Designing a small binder for YhfA

How can one small protein satisfy a surface that offers exposed backbone, greasy side chains and charges of both signs? That is the problem posed by YhfA from Tissierellia, where the site spans a strand edge and neighbouring helices. Any polar group that a binder buries there gives up water and needs a partner in return.

The target sequence is: MYKTNISAKLKGNMAFEMDINGHTVITDASAENGGNDLGPSPKALLLAGLIGCSGIDIMSITKKLKVELDDVNVDIEAEVRDEDPKIYNYIKVIYRFKGKNVQYDKVERAVKLSMEKYCGVSAMLEKAVPITYEVVVE

The starting binder, a 71-residue miniprotein, is: NPARRRRRFRGDVNSPEARARRARYRASGGVDEDDLAWLEDELRDQNADGASEEEIEEDARDLLEQLASLN

In silico complex, binder last:
């Protein structure tokens, strides 16, 4: 068990500048909501974290299995509810693998292992929101 | 369109089956035996480098331990 820390400072108006493991991330509100659009909406970072966390697992597995990938693209389709507080009604993650001889069963299993077992972000978010995923070989 | 009918797998992270898999994994206190067996089989099938059975087992176990410690 270990502790983790993130620090942030107000960059101006509604924007916060964060130091995450030595990397700068800025969040902000849209102009419509009184911000300056200096960075992504904070809620969207949950989706980015889900992609990133699962992506690390998937690339670790597919690299070990020597799956020759030309490209990997990930899309999320999610809906924000109308009621306050505005949370996601569902999250759908679409993993698109491209390559000449991509073995479907290998990439499918890699995604399943991550999303349904090893990815910590998925494990946390599934307690609060419905999450589904698709695996597509192009 | 046949080109759009390429293989698609759809999974449910909140399904009883997915939750049971996570619960069994947490209860194992370590490496999941089913995942290990699968990875060993895959590594063995593609063993172009001539790795020994011991090396295959170590590679599979190392990967699973890495996944458990990531994120």
């Amino acid at each position: 068990m270990y502790k983790t820390n993130i620090s942030a400072k107000l960059k101006g108006n509604m924007a916060f500048e964060m130091d995450i493991n030595g990397h700068t991330v800025i969040t902000d509100a849209s102009a419509e909501n009184g911000g300056n659009d200096l960075g992504p909406s904070p809620k969207a970072l949950l989706l980015a974290g889900l992609i990133g966390c699962s992506g690390i697992d998937i690339m670790s597995i597919t690299k070990k299995l020597k799956v020759e990938l030309d490209d990997v693209n990930v899309d999320i389709e999610a809906e924000v509810r109308d009621e306050d507080p505005k949370i996601y009604n569902y999250i759908k993650v679409i993993y698109r693998f491209k390559g000449k001889n991509v073995q479907y069963d290998k990439v499918e299993r890699a995604v399943k292992l991550s999303m349904e077992k090893y990815c910590g972000v998925s494990a946390m978010l599934e307690k609060a929101v419905p999450i589904t995923y698709e695996v597509v070989v192009e | 369109n046949p080109a759009r009918r390429r293989r698609r797998f759809r999974g449910d992270v909140n399904s009883p089956e997915a939750r049971a898999r996570r619960a069994r994994y947490r209860a194992s206190g370590g490496v999941d035996e089913d995942d290990l067996a699968w990875l060993e089989d895959e590594l063995r099938d593609q063993n172009a480098d001539g790795a020994s059975e011991e090396e295959i087992e170590e590679d599979a176990r190392d990967l699973l331990e890495q996944l458990a410690s990531l994120n």

All structures and effects on binding described here come from computation, not experiment. Edits are always to the binder, and each variant is built on and compared with the best design so far.

What does R22E/L39V do? Binder R22, in the first helix, forms a salt bridge with target E126, hydrogen-bonds to the backbone of E116 and lies against K117. Binder L39 only grazes target L65.

Result: Computed binding goes down sharply. Neither new residue keeps a steady contact, and the binder shifts, losing some of its strand contacts. A glutamate facing two target glutamates is probably repelled, although L39V may contribute.

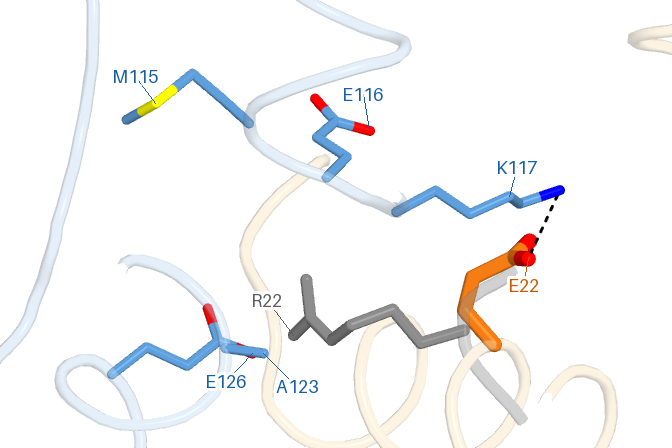
R22E near target E116, K117 and E126, with the old side chain gray, the new one orange and target residues blue. Dashes in these pictures mark polar contacts in a single prediction; the discussion ignores those that don't recur across predictions.

How does D35Y/D59W fare? Binder D35, in the second helix, pairs with target R109 and K117 and hydrogen-bonds to Y118. Binder D59, in the third, just reaches target K64.

Result: The pair is predicted to be very harmful. No reliable bound structure emerges, so the new contacts are unknown. Replacing two small acids with bulky rings near positive charges could cost both attraction and fit.

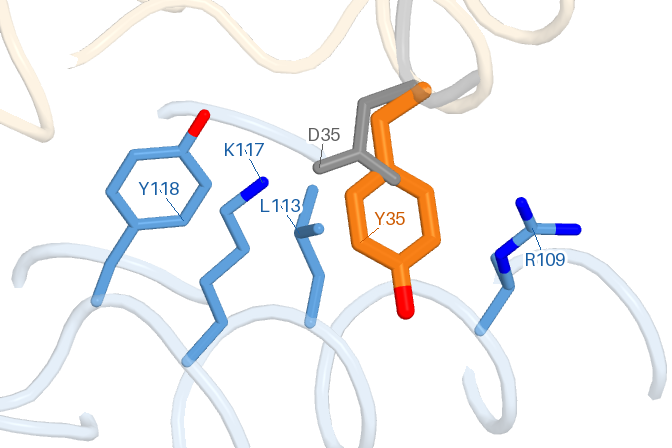
D35Y with target R109, L113, K117 and Y118.

Consider E42Y/D59E: what changes? Binder E42, in the second helix, bridges to target K106 but sits near the like charge of D105. Binder D59 has its faint contact with target K64.

Result: The modelled interface deteriorates. Y42 hydrogen-bonds to target D105 and meets L65, K106 and R109, while E59 bridges to K64. These gains may not repay the lost salt bridges from binder positions 42 and 35 to target K106 and R109.

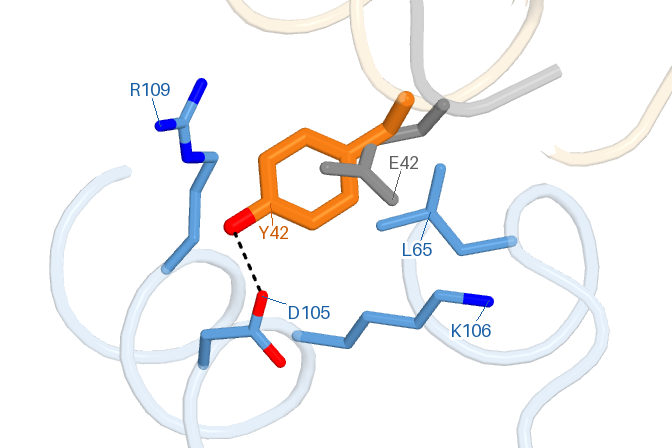
E42Y with target L65, D105, K106 and R109.

What follows from R22W/L67F? Binder R22 engages target E116 and E126, and binder L67, in the third helix, rests against target D57, I61 and Y118.

Result: Computed binding goes down a long way, and the binder cannot be placed with confidence. Tryptophan cannot reproduce the arginine's salt bridge, a plausible cause, but this variant cannot separate the two edits.

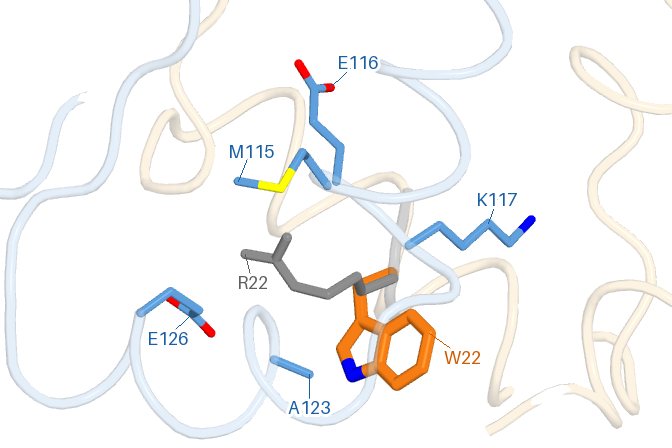
R22W with target M115, E116, K117, A123 and E126.

And R7Y/D12E? Both lie in the binder's strand, where R7 touches target Y104 and D12 skims E116 and I131 to Y133.

Result: The modelled interface improves, and both edits are carried forward. Y7 keeps the contact with target Y104, hydrogen-bonds to E108 and pairs backbone to backbone with V137, while E12 stays peripheral. Longer strand pairing may explain the gain, though the tyrosine itself need not be essential to it.

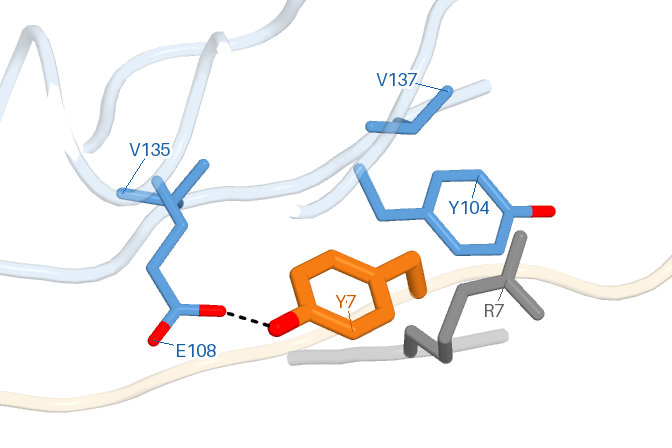
R7Y with target Y104, E108, V135 and V137.

What is the effect of W38E/L63M? In the starting structure, binder W38 spreads from the second helix over target I61, L65, R109 and L113. Binder L63, in the third helix, meets target S60, I61 and K64.

Result: These edits are predicted to be strongly harmful. E38 bridges to target R109 but leaves the hydrophobic residues, and M63 trades S60 for L65. One salt bridge is probably a poor substitute for a broad ring over greasy surface, though methionine may share the blame.

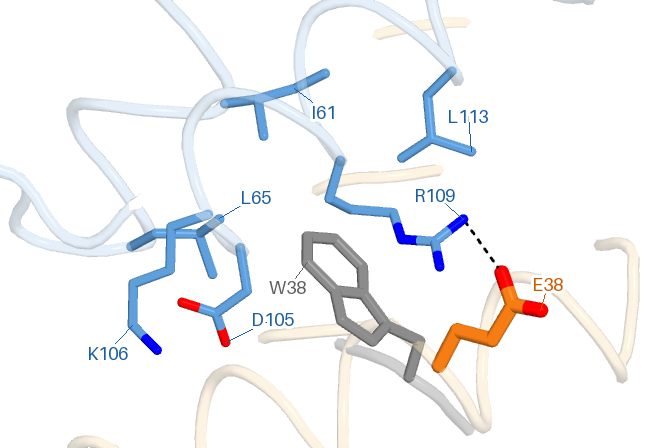
W38E with target I61, L65, R109 and L113.

What happens with L63I/L67N? These binder leucines both touch target I61, with L63 also reaching S60 and K64, and L67 reaching D57 and Y118.

Result: The modelled interface deteriorates badly. I63 retains only target K64, and N67 hydrogen-bonds to S60 and touches I61 but loses D57 and Y118. Branching close to the backbone at one position and a polar amide at the other likely leave this patch poorly covered.

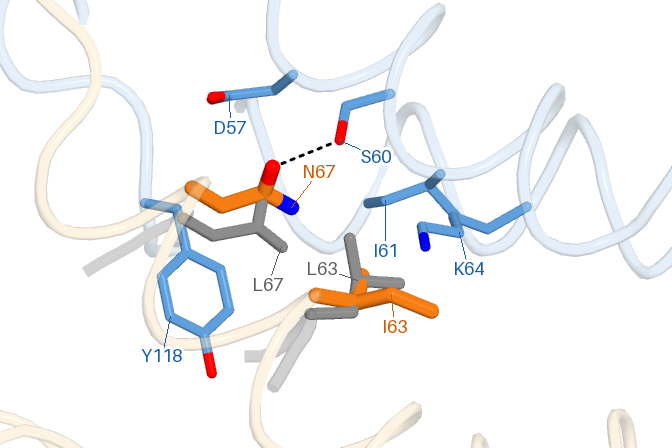
L63I and L67N with target D57, S60, I61, K64 and Y118.

How does V13I/R19M compare? Binder V13, just past the strand, nestles among target M115, E126, I131 and Y133. Binder R19, in the first helix, binds both the charge and the backbone of target E126.

Result: Computed binding goes down. I13 keeps the valine's contacts and adds target S122, whereas M19 hardly reaches E126. The lost charge pair is the more evident cost, but crowding by isoleucine is not excluded.

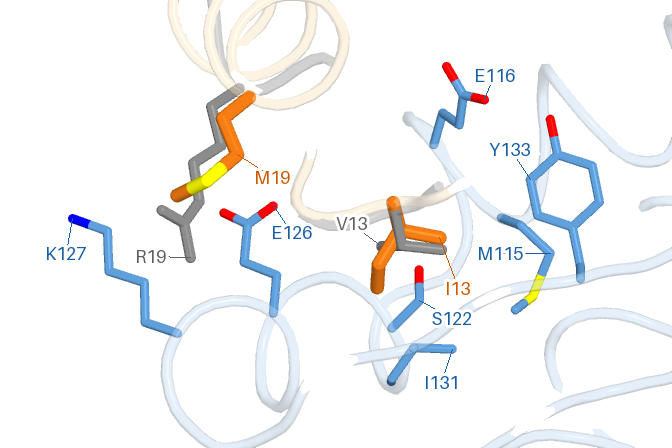
V13I and R19M with target M115, S122, E126, I131 and Y133.

What about Y7G/E12A? Binder Y7 engages target Y104, E108 and V137, while binder E12 makes only glancing contacts.

Result: This variant is predicted to be harmful. G7 merely brushes target V136, and A12 is as marginal as the glutamate. The pairing with target V137 at position 7 disappears along with the side chain, perhaps because flexible glycine supports a strand poorly.

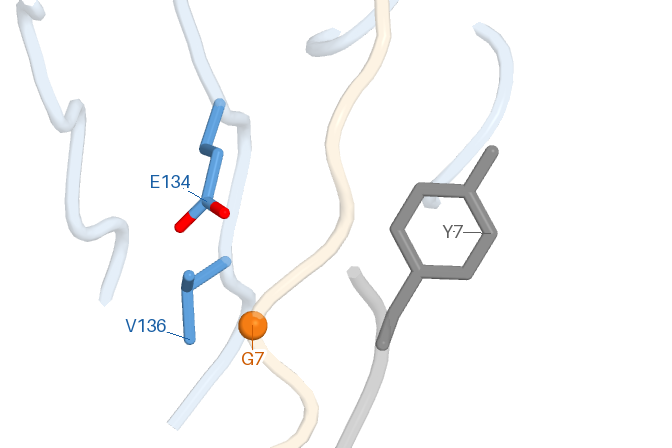
Y7G near target E134 and V136, with the old binder laid onto the new pose.

Where does Y25T/L67S lead? Binder Y25, in the first helix, lies against target K117 and Y118, and binder L67 against target D57, I61 and Y118.

Result: The modelled interface deteriorates. T25 keeps both of the tyrosine's partners, but S67 scarcely reaches any of the leucine's. This suggests that position 67 needs nonpolar bulk, as the asparagine variant also implied.

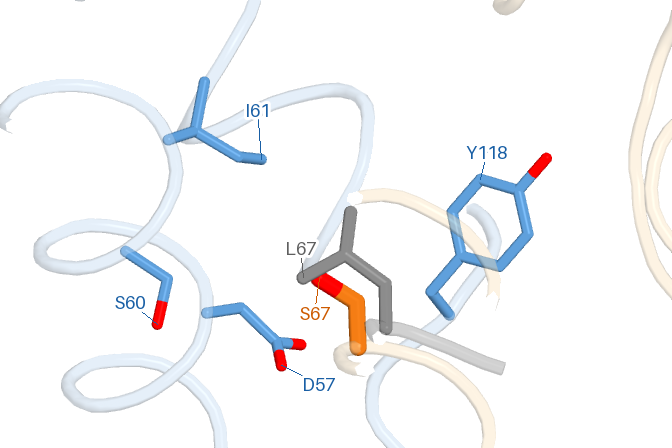
L67S with target D57, S60, I61 and Y118.

What comes of R8V/L63F? Binder R8 forms a salt bridge from the strand to target E134, and binder L63 sits against target S60, I61 and K64.

Result: Computed binding goes up, and both edits are kept. V8 gives up the bridge and touches the target only lightly, while F63 has the same partners as leucine, so the contacts alone do not explain the gain. The ring may cover the patch more fully, or valine may steady the strand.

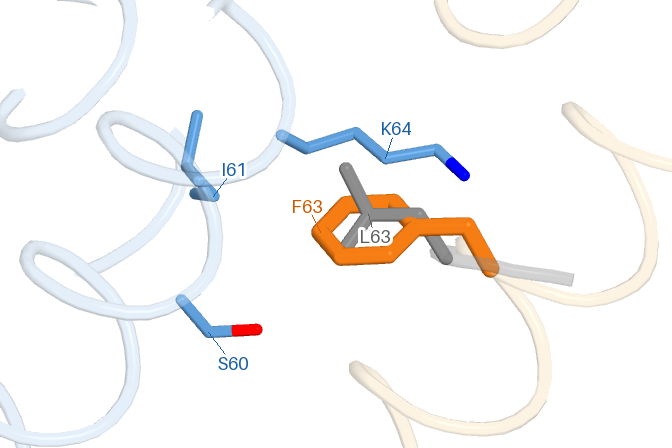
L63F with target S60, I61 and K64.

How does the design respond to Y25L/L67F? Binder Y25 contacts target K117 and Y118, and binder L67 contacts target D57, I61 and Y118.

Result: The pair is predicted to be helpful and joins the best design so far. Both positions keep their partners, and binder R21 and R22 gain contact with target K117. Phenylalanine may fill its space better, or leucine may let the first helix settle closer. The earlier loss with R22W/L67F now points more toward the tryptophan, although the surrounding sequence differed.

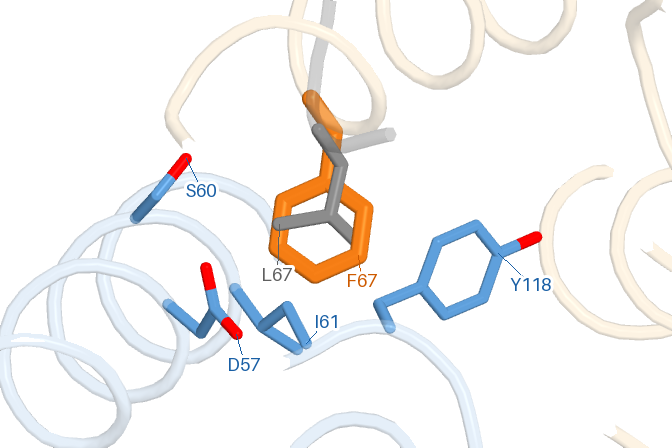
L67F with target D57, S60, I61 and Y118.

What does Y7R/F9V do to the strand? Binder Y7 touches target Y104 and hydrogen-bonds to E108, and binder F9 lies against target E108, Y133 and V135. Both also pair with the target's backbone.

Result: Computed binding is about unchanged, and the edits are not adopted. R7 bridges to target E108, V9 loses some side-chain contact, and both backbone pairings survive. The pairing may matter more than the rings, or a gain at one position may offset a loss at the other.

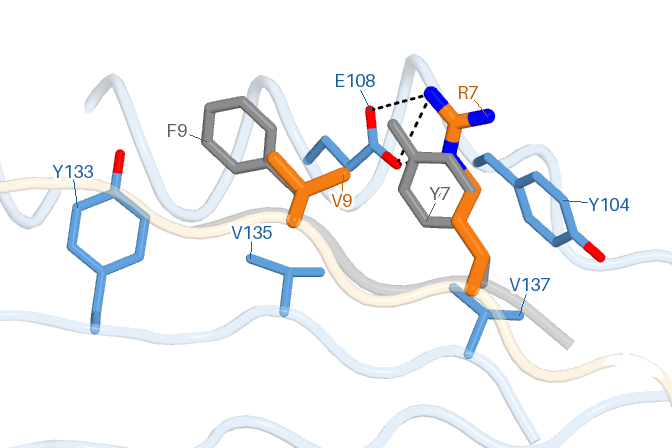
Y7R and F9V with target Y104, E108, Y133, V135 and V137.

What should we expect of W38F/F63L? Binder W38 now covers target L65, R109 and L113, while binder F63 covers target S60, I61 and K64.

Result: Computed binding goes down steeply. F38 loses target L65, L63 loses I61, and the salt bridge from binder D59 to target K64 breaks. Shrinking both side chains probably loosens the fit against the target's helices.

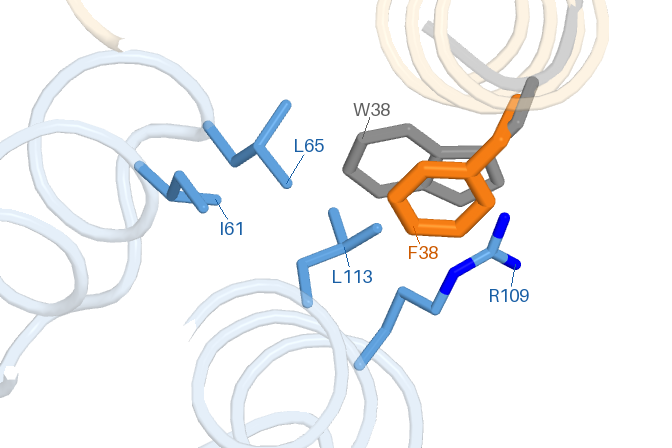
W38F with target I61, L65, R109 and L113.

How does R10M/F63N turn out? Binder R10 bridges from the strand to target E134, and binder F63 rests on target S60, I61 and K64.

Result: The modelled interface deteriorates greatly. M10 still touches target E134 but cannot pair with its charge, and N63 keeps only K64. The loss of a salt bridge and the loss of hydrophobic cover could each contribute.

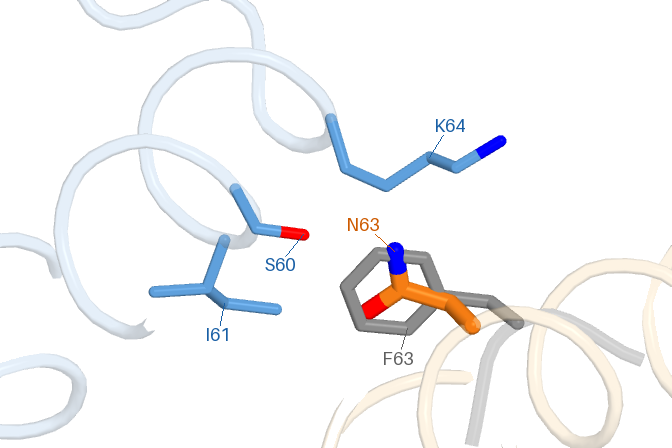
F63N with target S60, I61 and K64.

What is the outcome of A3G/R5S, near the binder's N-terminus? A3 has no lasting target contact, while R5 touches target V136 and lies close to the like charge of R96.

Result: The edits are predicted to be harmless but bring no clear gain, and are not kept. G3 stays free, and S5 only skims target V136 and V137. Relief of repulsion may balance the lost contact, or this end may matter little.

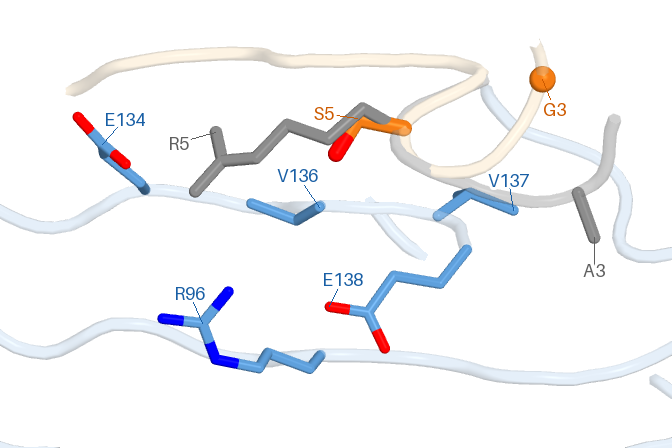
A3G and R5S with target R96, V136 and V137.

And R6E/F63M? Binder R6, in the strand, hydrogen-bonds to the backbone of target G99 and E138 and pairs with V137. Binder F63 has its contacts with target S60, I61 and K64.

Result: This combination is predicted to be highly harmful. E6 keeps the pairing and hydrogen-bonds to target Y104 but loses G99 and E138, while M63 loses S60. Glutamate cannot donate hydrogen bonds as arginine does, and flexible methionine may fit less snugly than a ring; either could be responsible.

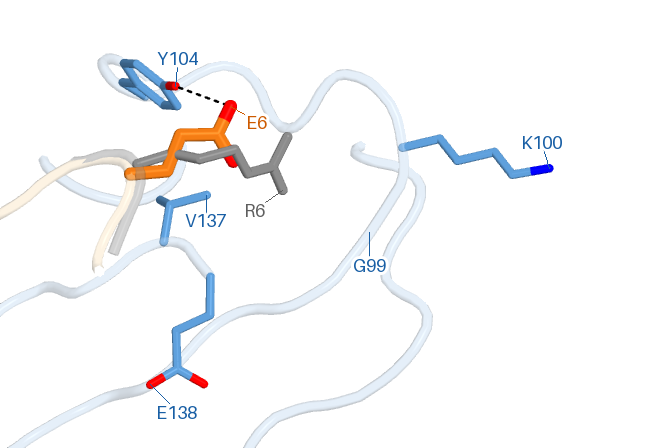
R6E with target G99, K100, Y104, V137 and E138.

What results from F9Y/R22E? Binder F9 lies against target E108, Y133 and V135, and binder R22 engages target E116, K117, A123 and E126.

Result: Computed binding goes down heavily. Y9 preserves the phenylalanine's contacts, but E22 loses target E126 and hardly meets E116 or K117. Charge reversal in this acidic patch is the likelier cause, in line with the large loss in each variant that replaces R22.

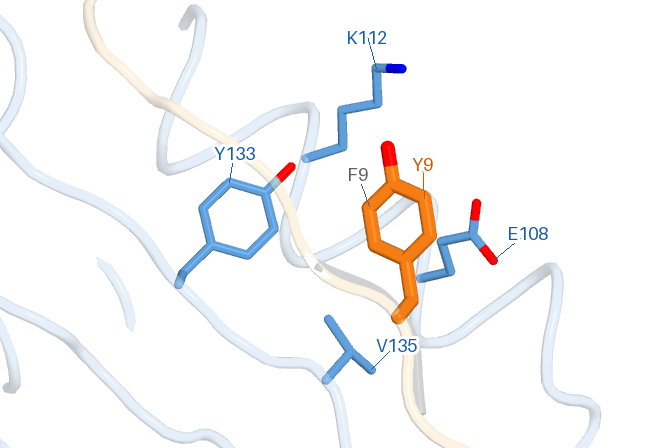
F9Y with target E108, K112, Y133 and V135.

The best design overall carries R7Y/R8V/D12E/Y25L/L63F/L67F. Its computed binding is far above that of the start, and its interface is modelled with confidence.

Its sequence is: NPARRRYVFRGEVNSPEARARRARLRASGGVDEDDLAWLEDELRDQNADGASEEEIEEDARDFLEQFASLN

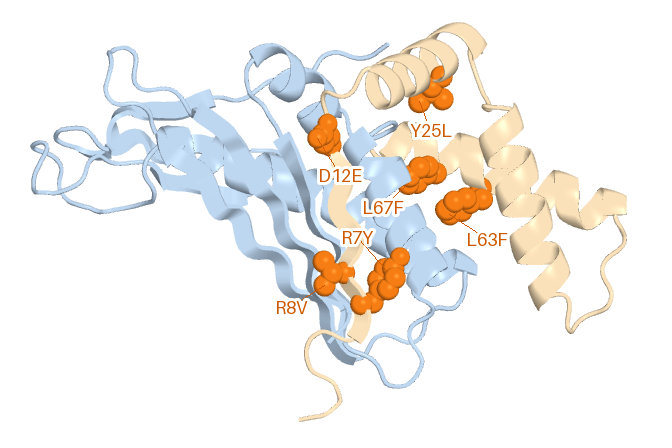
The final complex, with the target pale blue, the binder pale orange and the side chains that differ from the start as orange spheres.

What, then, does this target want? Since edits came in pairs, single positions are judged by inference. The predictions favor a binder strand paired along target I131 to V137, running from binder R6 to V13. Tyrosine or arginine can serve at position 7, whereas glycine appears unsuitable. They also favor binder arginines at 19 and 22 facing the acidic patch of target E116 and E126, and support more tentatively those at 6 and 10. Acids at binder 35 and 42 complement target K117 and K106.

Against the target's helices, the predictions favor large hydrophobic rings: tryptophan at binder 38 over target L65 and L113, and phenylalanines at 63 and 67 around target I61, with leucine at 25 beside target Y118. They argue against an acid or tryptophan at 22, smaller or polar side chains at 38, 63 and 67, and giving up an established salt bridge or hydrophobic contact merely to add a new hydrogen bond.